# Fitting a minibinder to a RelE/ParE family toxin

The starting design is a 63-residue minibinder with no reliably predicted position on its target, a bacterial RelE/ParE family toxin from a type II toxin-antitoxin system. All structures and binding effects here are computed, not measured.

Target sequence: MIRKIISYKENFVSFYRKQNEKIQEKIEYAFDLVRYEKQVPKKFFKYLENTNGIYEIRVITTFKSIRILCFFDKGQLVVLTNCFIKKTQKTPKKEIKLAEKLKKEYLTEKYGGK

Starting binder: MKLKVSDEDLEKVAKKNFDALVKQYPDKFSFFSGGGDNTKLTIAFMERFLRKNPEIYKAFAKQ

A model of the two together, with the target as the first chain:
Amino acid sequence: MIRKIISYKENFVSFYRKQNEKIQEKIEYAFDLVRYEKQVPKKFFKYLENTNGIYEIRVITTFKSIRILCFFDKGQLVVLTNCFIKKTQKTPKKEIKLAEKLKKEYLTEKYGGK
Amino acid sequence: MKLKVSDEDLEKVAKKNFDALVKQYPDKFSFFSGGGDNTKLTIAFMERFLRKNPEIYKAFAKQ
Repeated sequence: MIRKIISYKENFVSFYRKQNEKIQEKIEYAFDLVRYEKQVPKKFFKYLENTNGIYEIRVITTFKSIRILCFFDKGQLVVLTNCFIKKTQKTPKKEIKLAEKLKKEYLTEKYGGK
Repeated sequence: MKLKVSDEDLEKVAKKNFDALVKQYPDKFSFFSGGGDNTKLTIAFMERFLRKNPEIYKAFAKQ
């Protein structure tokens, strides 16, 4: 295992518990790629350009596209923030802003601010 | 047939047996990073694991 995944607050966990078993399995598969693969294919894990260090874990199923926003803390710690079902081709700016806000809150909590 | 337990019962069994589940199935629950933040995510994965494995759920629920 080369990366660890944690969640910050209830955003991801609450979303995950509402998904059916098939979707939960696909999320777990995507997380295993992030945890164990040296290079994760961009169709599963991608940096969002023009953001403050926000990455996207991508889970595509027959009926919906799930996006899980995250960022790196020191080393290879992946911190999950918010997630959503993608209804359009572009990631909604409000979801990115929320992830950046949660990132700032997490870093302030852990490291005492700036 | 299928495991017919509430999400609350799955969560209760996962919380009660957290250390044992991590010890017996470390490759499943390696989200463990020594902080409280990862516990909620690990429990959510344990609930899914127990739901899929009724015999394992029953073994831990009887303890």

Mutations are always in the binder. Each design is built from, and compared with, the best one so far, called the template.

## The binder's loop and second helix

Problem: F31G+K40A trims a loop phenylalanine and a second-helix lysine, neither with dependable starting contacts. Any predicted binding penalty?

Solution: None; it's a large predicted bonus, and this becomes the template. Binder Gly31 forms a backbone hydrogen bond with target Ile5, and binder Ala40 rests against target Val13. Smaller side chains may allow a closer approach, though neither mutation is tested alone.

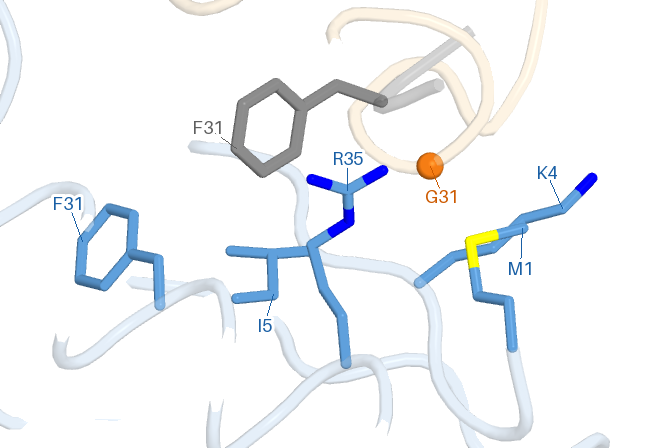
F31G, with the old side chain gray, the new residue orange, and target residues including Ile5, Phe31 and Arg35 blue. These views use one predicted model apiece and draw its polar contacts as dashes; a bond that most other predictions lack is treated as absent in the text.

Problem: Binder Leu41 packs against target Ile6, Phe12, Val13 and Phe31, while binder Ile43 grazes target Arg17. Binder Arg48 lies against target Glu25 and forms salt bridges with Glu21 and Glu28. Does L41F+I43E+R48Y make a better predicted binder?

Solution: No, a far worse one, with no reliable placement. Phenylalanine may crowd the hydrophobic patch, and tyrosine offers the glutamates no positive charge.

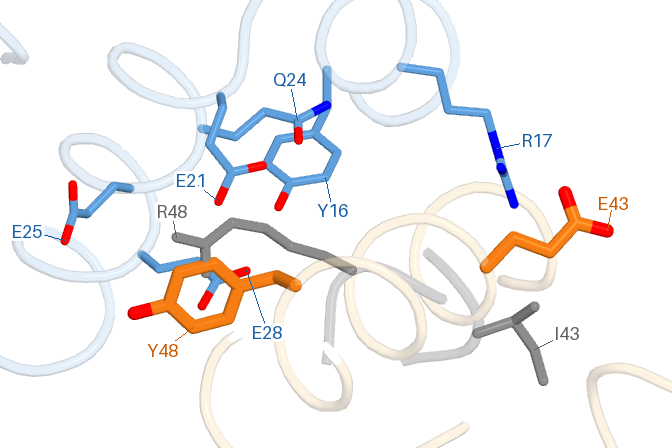
R48Y and I43E overlaid on the template's pose, with target Arg17, Glu21 and Glu28.

Problem: G31K+L41M+I43Y changes the binder's backbone partner for target Ile5, its leucine on the hydrophobic patch, and its isoleucine near target Arg17. Does it bring about stronger predicted binding?

Solution: No, predicted binding weakens greatly, and the pose is uncertain. The loop may need glycine's backbone freedom, or flexible methionine may fit less snugly than leucine.

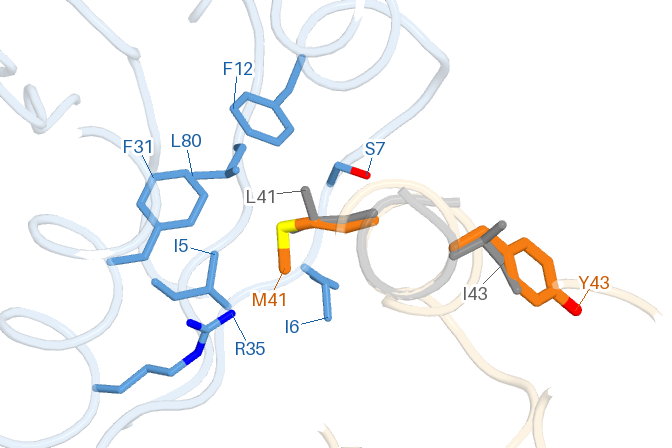
L41M and I43Y with target Ile6, Phe12 and Phe31.

## The target's acidic patch

Problem: Binder Phe32 contacts target Ile5, Phe31 and Arg35, and binder Arg48 and Lys52 both pair with target Glu21. Up, down or flat: how does F32K+R48M+K52Q affect predicted binding?

Solution: Sharply down, with no trustworthy pose. Likely causes are the loss of positive charge facing the glutamates and repulsion between the new lysine and target Arg35.

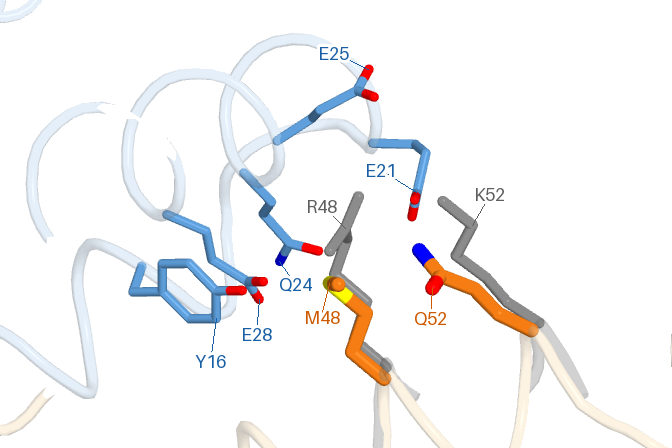
R48M and K52Q overlaid on the template's pose, with target Glu21, Glu25 and Glu28.

Problem: I43Q+R48L replaces the isoleucine skimming target Arg17 and the arginine bridging target Glu21 and Glu28. Is it neutral for predicted binding?

Solution: No, it's highly detrimental, and the binder finds no clear position. Leucine can pack but cannot form salt bridges, which probably matters more than the change at peripheral position 43.

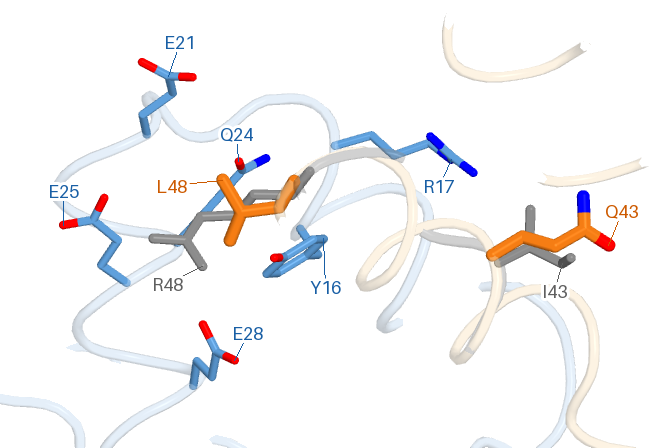
R48L and I43Q with target Arg17, Glu21 and Glu28.

Problem: I43K+R48K puts lysines at those same positions, near target Arg17 and the glutamates respectively. How is this design predicted to bind compared with the template?

Solution: More weakly, though it stays docked. Binder Lys43 makes no lasting contact. Binder Lys48 touches target Gln24 and pairs with Glu25 and Glu28, while binder Lys52 gains packing on target Glu21 and a salt bridge to Glu25. Positive charge at 48 may preserve docking, with arginine's broader tip better at spanning target Glu21 and Glu28.

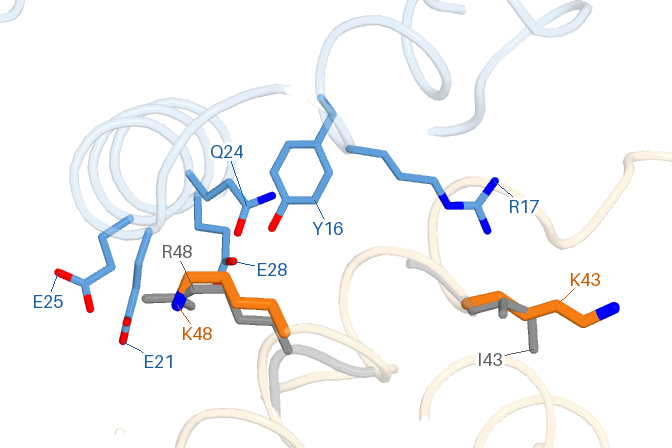
R48K and I43K with target Arg17, Gln24, Glu25 and Glu28.

## The hydrophobic center

Problem: Binder Phe45 packs against target Tyr16, Glu28 and Phe31. L41I+I43S+F45W enlarges it, also changing the leucine on target Phe12 and the isoleucine near target Arg17. Any predicted binding penalty?

Solution: Yes, a large one, leaving no credible pose. Tryptophan may be too bulky, and isoleucine, which branches next to the backbone, may fit worse than leucine.

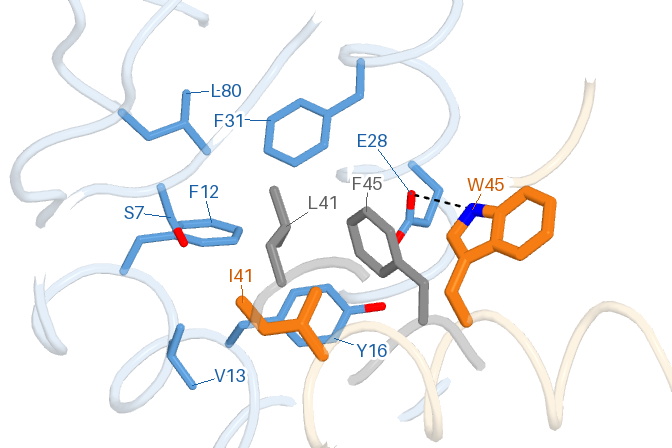
L41I and F45W with target Phe12, Tyr16 and Phe31.

Problem: Binder Ala44 rests on target Tyr16, while binder Leu41 and Phe45 share target Phe31. Does L41I+A44Q+F45Y make a better predicted binder?

Solution: No, a much worse one, whose placement is unresolved. Glutamine and tyrosine add bulk and polar groups where the helices probably meet tightly.

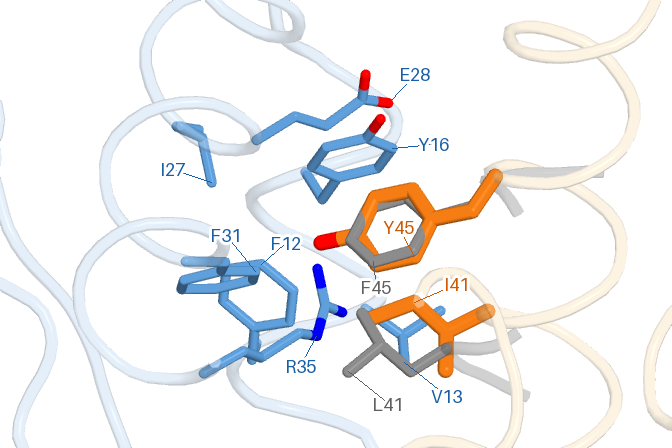
L41I and F45Y with target Phe12, Val13, Tyr16 and Phe31.

Problem: Binder Glu11, in the first helix, brushes target Arg17. Binder Phe45 contacts target Tyr16, Glu28 and Phe31, and binder Lys52 pairs with target Glu21. Does E11R+F45L+K52R bring about stronger predicted binding?

Solution: Yes, stronger binding is predicted, and all three mutations enter the template. Binder Leu45 keeps the contacts with target Tyr16 and Glu28, and binder Arg52 adds packing to the salt bridge with target Glu21. Binder Arg11 lies against target Arg17 despite their like charges. An easier fit at 45 or fuller contact at 52 may outweigh that repulsion.

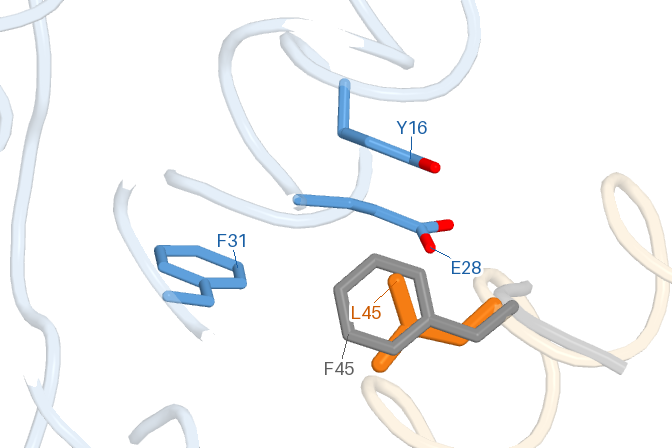
F45L with target Tyr16, Glu28 and Phe31.

## The charged rim and its neighbors

Problem: Binder Phe32, on the strand, contacts target Ile5, Phe31 and Arg35, and binder Glu47 forms a salt bridge with target Arg17. Up, down or flat: where does F32I+E47W send predicted binding?

Solution: Far down, with no dependable docking. Tryptophan cannot keep the salt bridge and isoleucine offers less packing surface; either could be responsible.

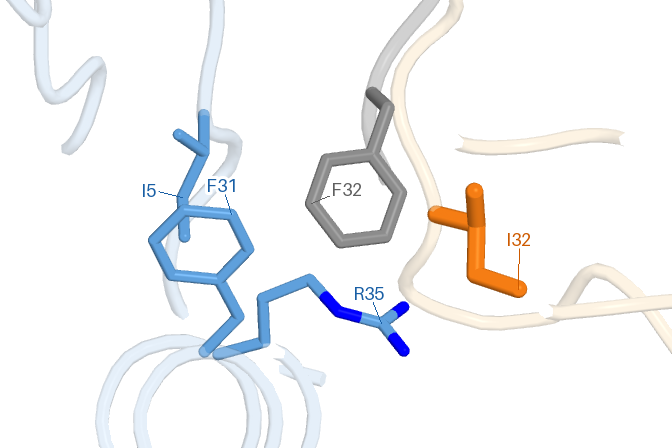
F32I overlaid on the template's pose, with target Ile5, Phe31 and Arg35.

Problem: Binder Glu47 pairs with target Arg17, binder Arg48 bridges target Glu21 and Glu28, and binder Arg51 just reaches target Gln24. Is E47D+R48H+R51P neutral for predicted binding?

Solution: No, it's strongly detrimental, and no clear pose emerges. Aspartate has less reach, histidine is mostly uncharged, and proline probably disrupts the helix.

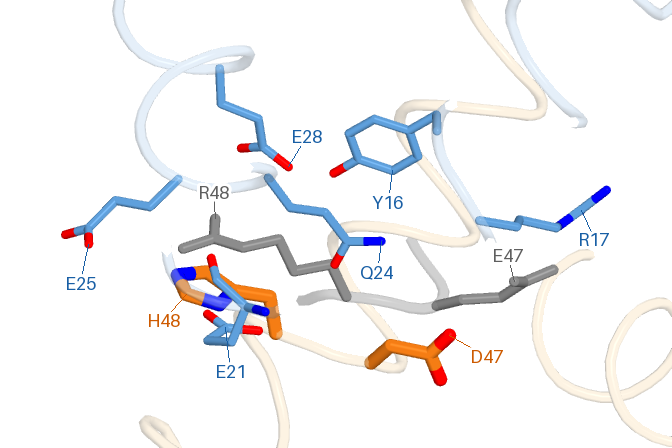
R48H and E47D overlaid on the template's pose, with target Arg17, Glu21 and Glu28.

Problem: Binder Leu41 now contacts target Ile5, Ile6 and Phe12, and binder Ala44 meets target Tyr16 and Arg17. How is L41T+A44F expected to bind compared with the template?

Solution: Far more weakly, without a settled position. Threonine likely underfills the hydrophobic patch, while phenylalanine overfills alanine's space.

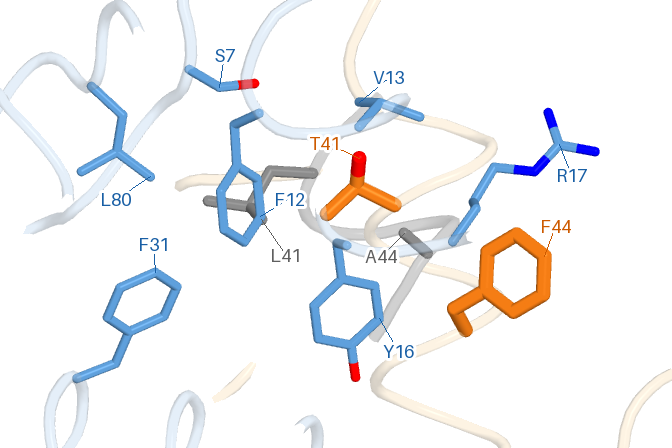
L41T and A44F with target Phe12, Tyr16 and Arg17.

Problem: Binder Arg48 and Arg52 both pair with target Glu21, the former also reaching target Gln24, Glu25 and Glu28. Any predicted binding penalty from R48Y+R52S?

Solution: Yes, a heavy one, and the placement becomes unreliable. Neutral hydroxyl groups apparently cannot replace positive charges on this acidic surface.

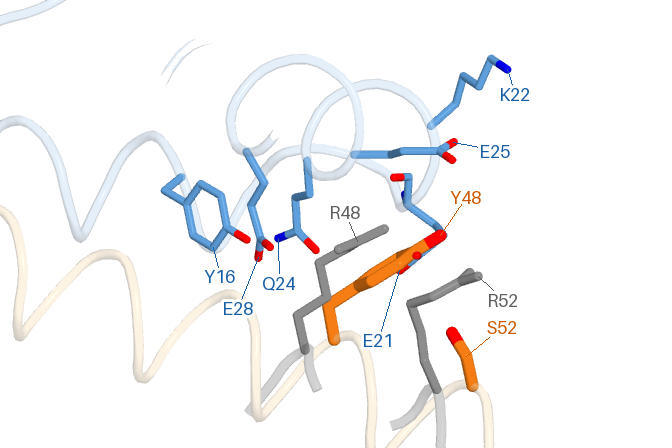
R48Y and R52S overlaid on the template's pose, with target Glu21, Glu25 and Glu28.

Problem: Binder Arg11 leans on target Arg17, while binder Gly36, in a loop, has no consistent partner. Does R11K+G36N make a better predicted binder?

Solution: No, it's about the same, so the template stays. Binder Lys11 loses the packing but remains near the like charge of target Arg17, and binder Asn36 finds no lasting contact. That packing therefore seems to matter little.

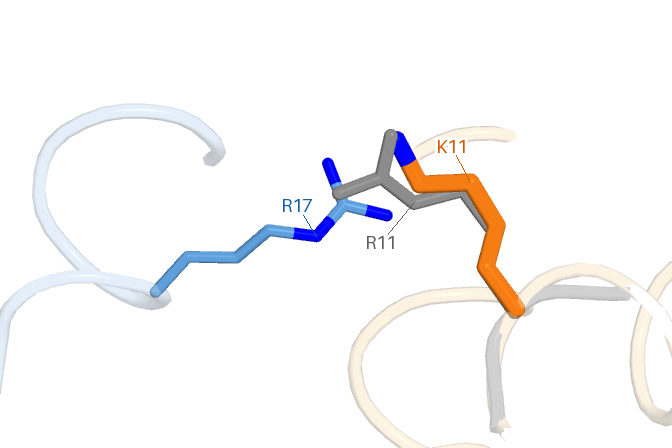
R11K with target Arg17.

## The strand and the adjoining helix

Problem: Binder Gly34, on the strand, grazes target Ile6, and binder Ala44 sits against target Tyr16 and Arg17. Does G34M+A44G bring about stronger predicted binding?

Solution: No, predicted binding weakens greatly. Binder Met34 packs against target Ile6 and Leu77, but binder Gly44 hardly reaches alanine's former partners. Target Glu21 also loses its salt bridge with binder Arg48 and its packing with binder Arg52. Glycine may loosen the helix, costing more than methionine adds.

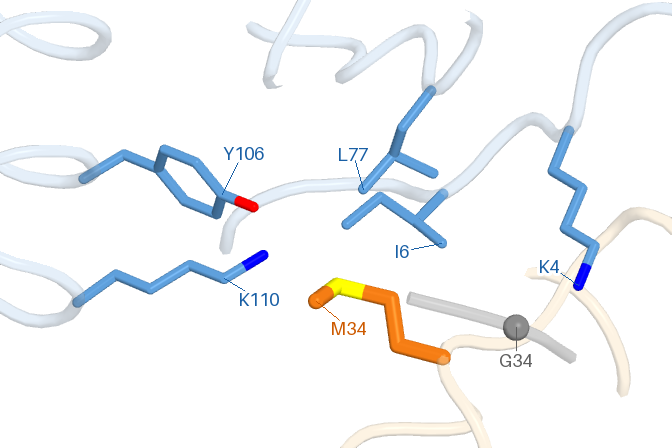
G34M with target Ile6 and Leu77.

Problem: Binder Leu45 contacts target Tyr16 and Glu28, and binder Arg48 spans the acidic patch. Up, down or flat: how does L45R+R48P affect predicted binding?

Solution: Steeply down, with no convincing pose. Proline removes the salt-bridging side chain and probably kinks the helix, while arginine may be too long and polar for position 45.

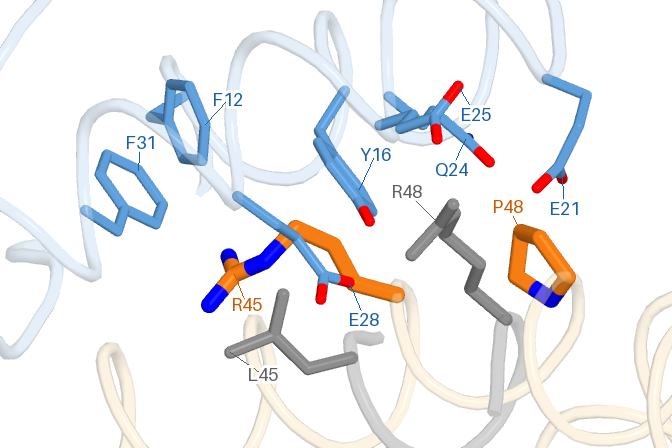
R48P and L45R overlaid on the template's pose, with target Tyr16, Glu21 and Glu28.

Problem: Binder Gly35 has no stable contact, binder Asn38 skims target Ser7 from a loop, and binder Arg48 bridges target Glu21 and Glu28. Is G35E+N38W+R48S neutral for predicted binding?

Solution: No, it's very detrimental, and the binder shifts. Its Glu35 stays unpartnered, its Trp38 meets target Ile6, and its Ser48 hydrogen-bonds to target Tyr16, Gln24 and Glu28. Binder Arg51 and Arg52 gain contacts with target Glu21 and Glu25, respectively. However, backbone hydrogen bonds disappear between binder Gly31 and target Ile5, and between binder Asp27 and target Arg35 and Tyr36. The new contacts apparently cannot repay the loss of these bonds and of arginine at 48.

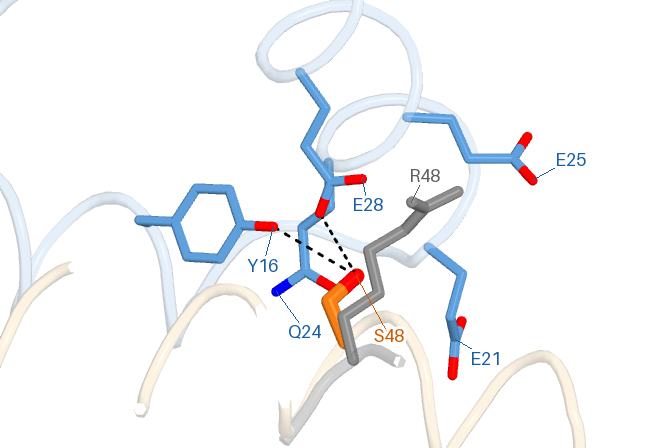
R48S with target Tyr16, Gln24 and Glu28.

Problem: Binder Phe32 contacts target Ile5, Phe31 and Arg35, while binder Thr42, in the second helix, has no regular partner. How is F32I+T42V predicted to bind compared with the template?

Solution: More tightly, and both mutations are kept. Binder Ile32 packs only against target Arg35, and binder Val42 makes no lasting contact. Binder Ser33 gains backbone hydrogen bonds with target Ile5 and Ser7, as does binder Ser30 with target Arg35. Packing is lost between binder Arg11 and target Arg17, and between binder Leu41 and target Ile5 and Ile6.

Isoleucine favors strands and may improve backbone pairing, though valine could help indirectly. The result also casts suspicion on E47W in the earlier F32I+E47W design.

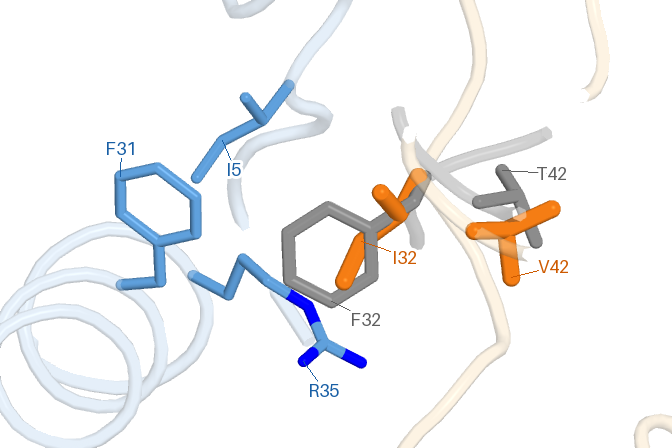
F32I and T42V with target Ile5, Phe31 and Arg35.

## The whole interface

The best design carries E11R+F31G+F32I+K40A+T42V+F45L+K52R. It has a confidently modelled interface and is predicted to bind far better than the start.

Final binder: MKLKVSDEDLRKVAKKNFDALVKQYPDKFSGISGGGDNTALVIALMERFLRRNPEIYKAFAKQ

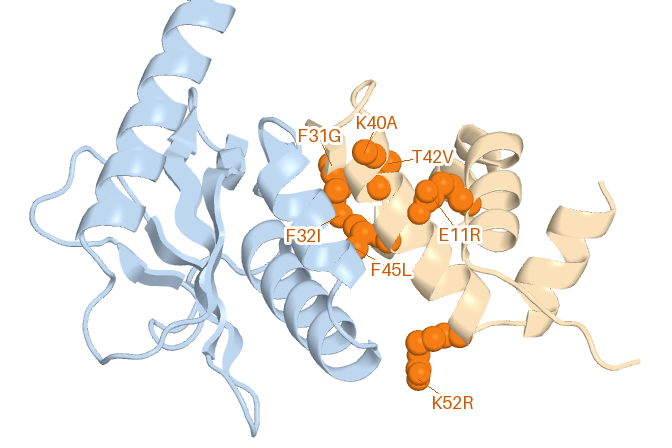
The final complex, with the target pale blue, the binder pale orange, and side chains that differ from the start as orange spheres.

## What this target wants

Because the mutations come in groups, preferences at single positions are inferences.

Along the target's strand, the predictions favor backbone pairing: binder Gly31, Ser33 and Gly35 together engage target Ile5 and Ser7. Nearby, target Arg35 takes backbone hydrogen bonds from binder Asp27 and Ser30 and packs against a hydrophobic residue at binder position 32, isoleucine in the best design.

On the target patch formed by Phe12, Val13, Tyr16 and Phe31, they favor modest hydrophobic side chains: alanine at binder positions 40 and 44, and leucine at 41 and 45. Every design replacing binder Leu41 or Ala44 fares far worse, as do those with tryptophan, tyrosine or arginine at 45.

At the rim, they favor long side chains of complementary charge: binder Glu47 for target Arg17, binder Arg48 for target Glu21 and Glu28, and binder Arg51 and Arg52 for target Glu21. Every design replacing binder Arg48 loses ground, even with lysine. The predictions argue against neutralizing these charges, putting proline or glycine in the contact helix, or trading backbone hydrogen bonds for extra side-chain contacts.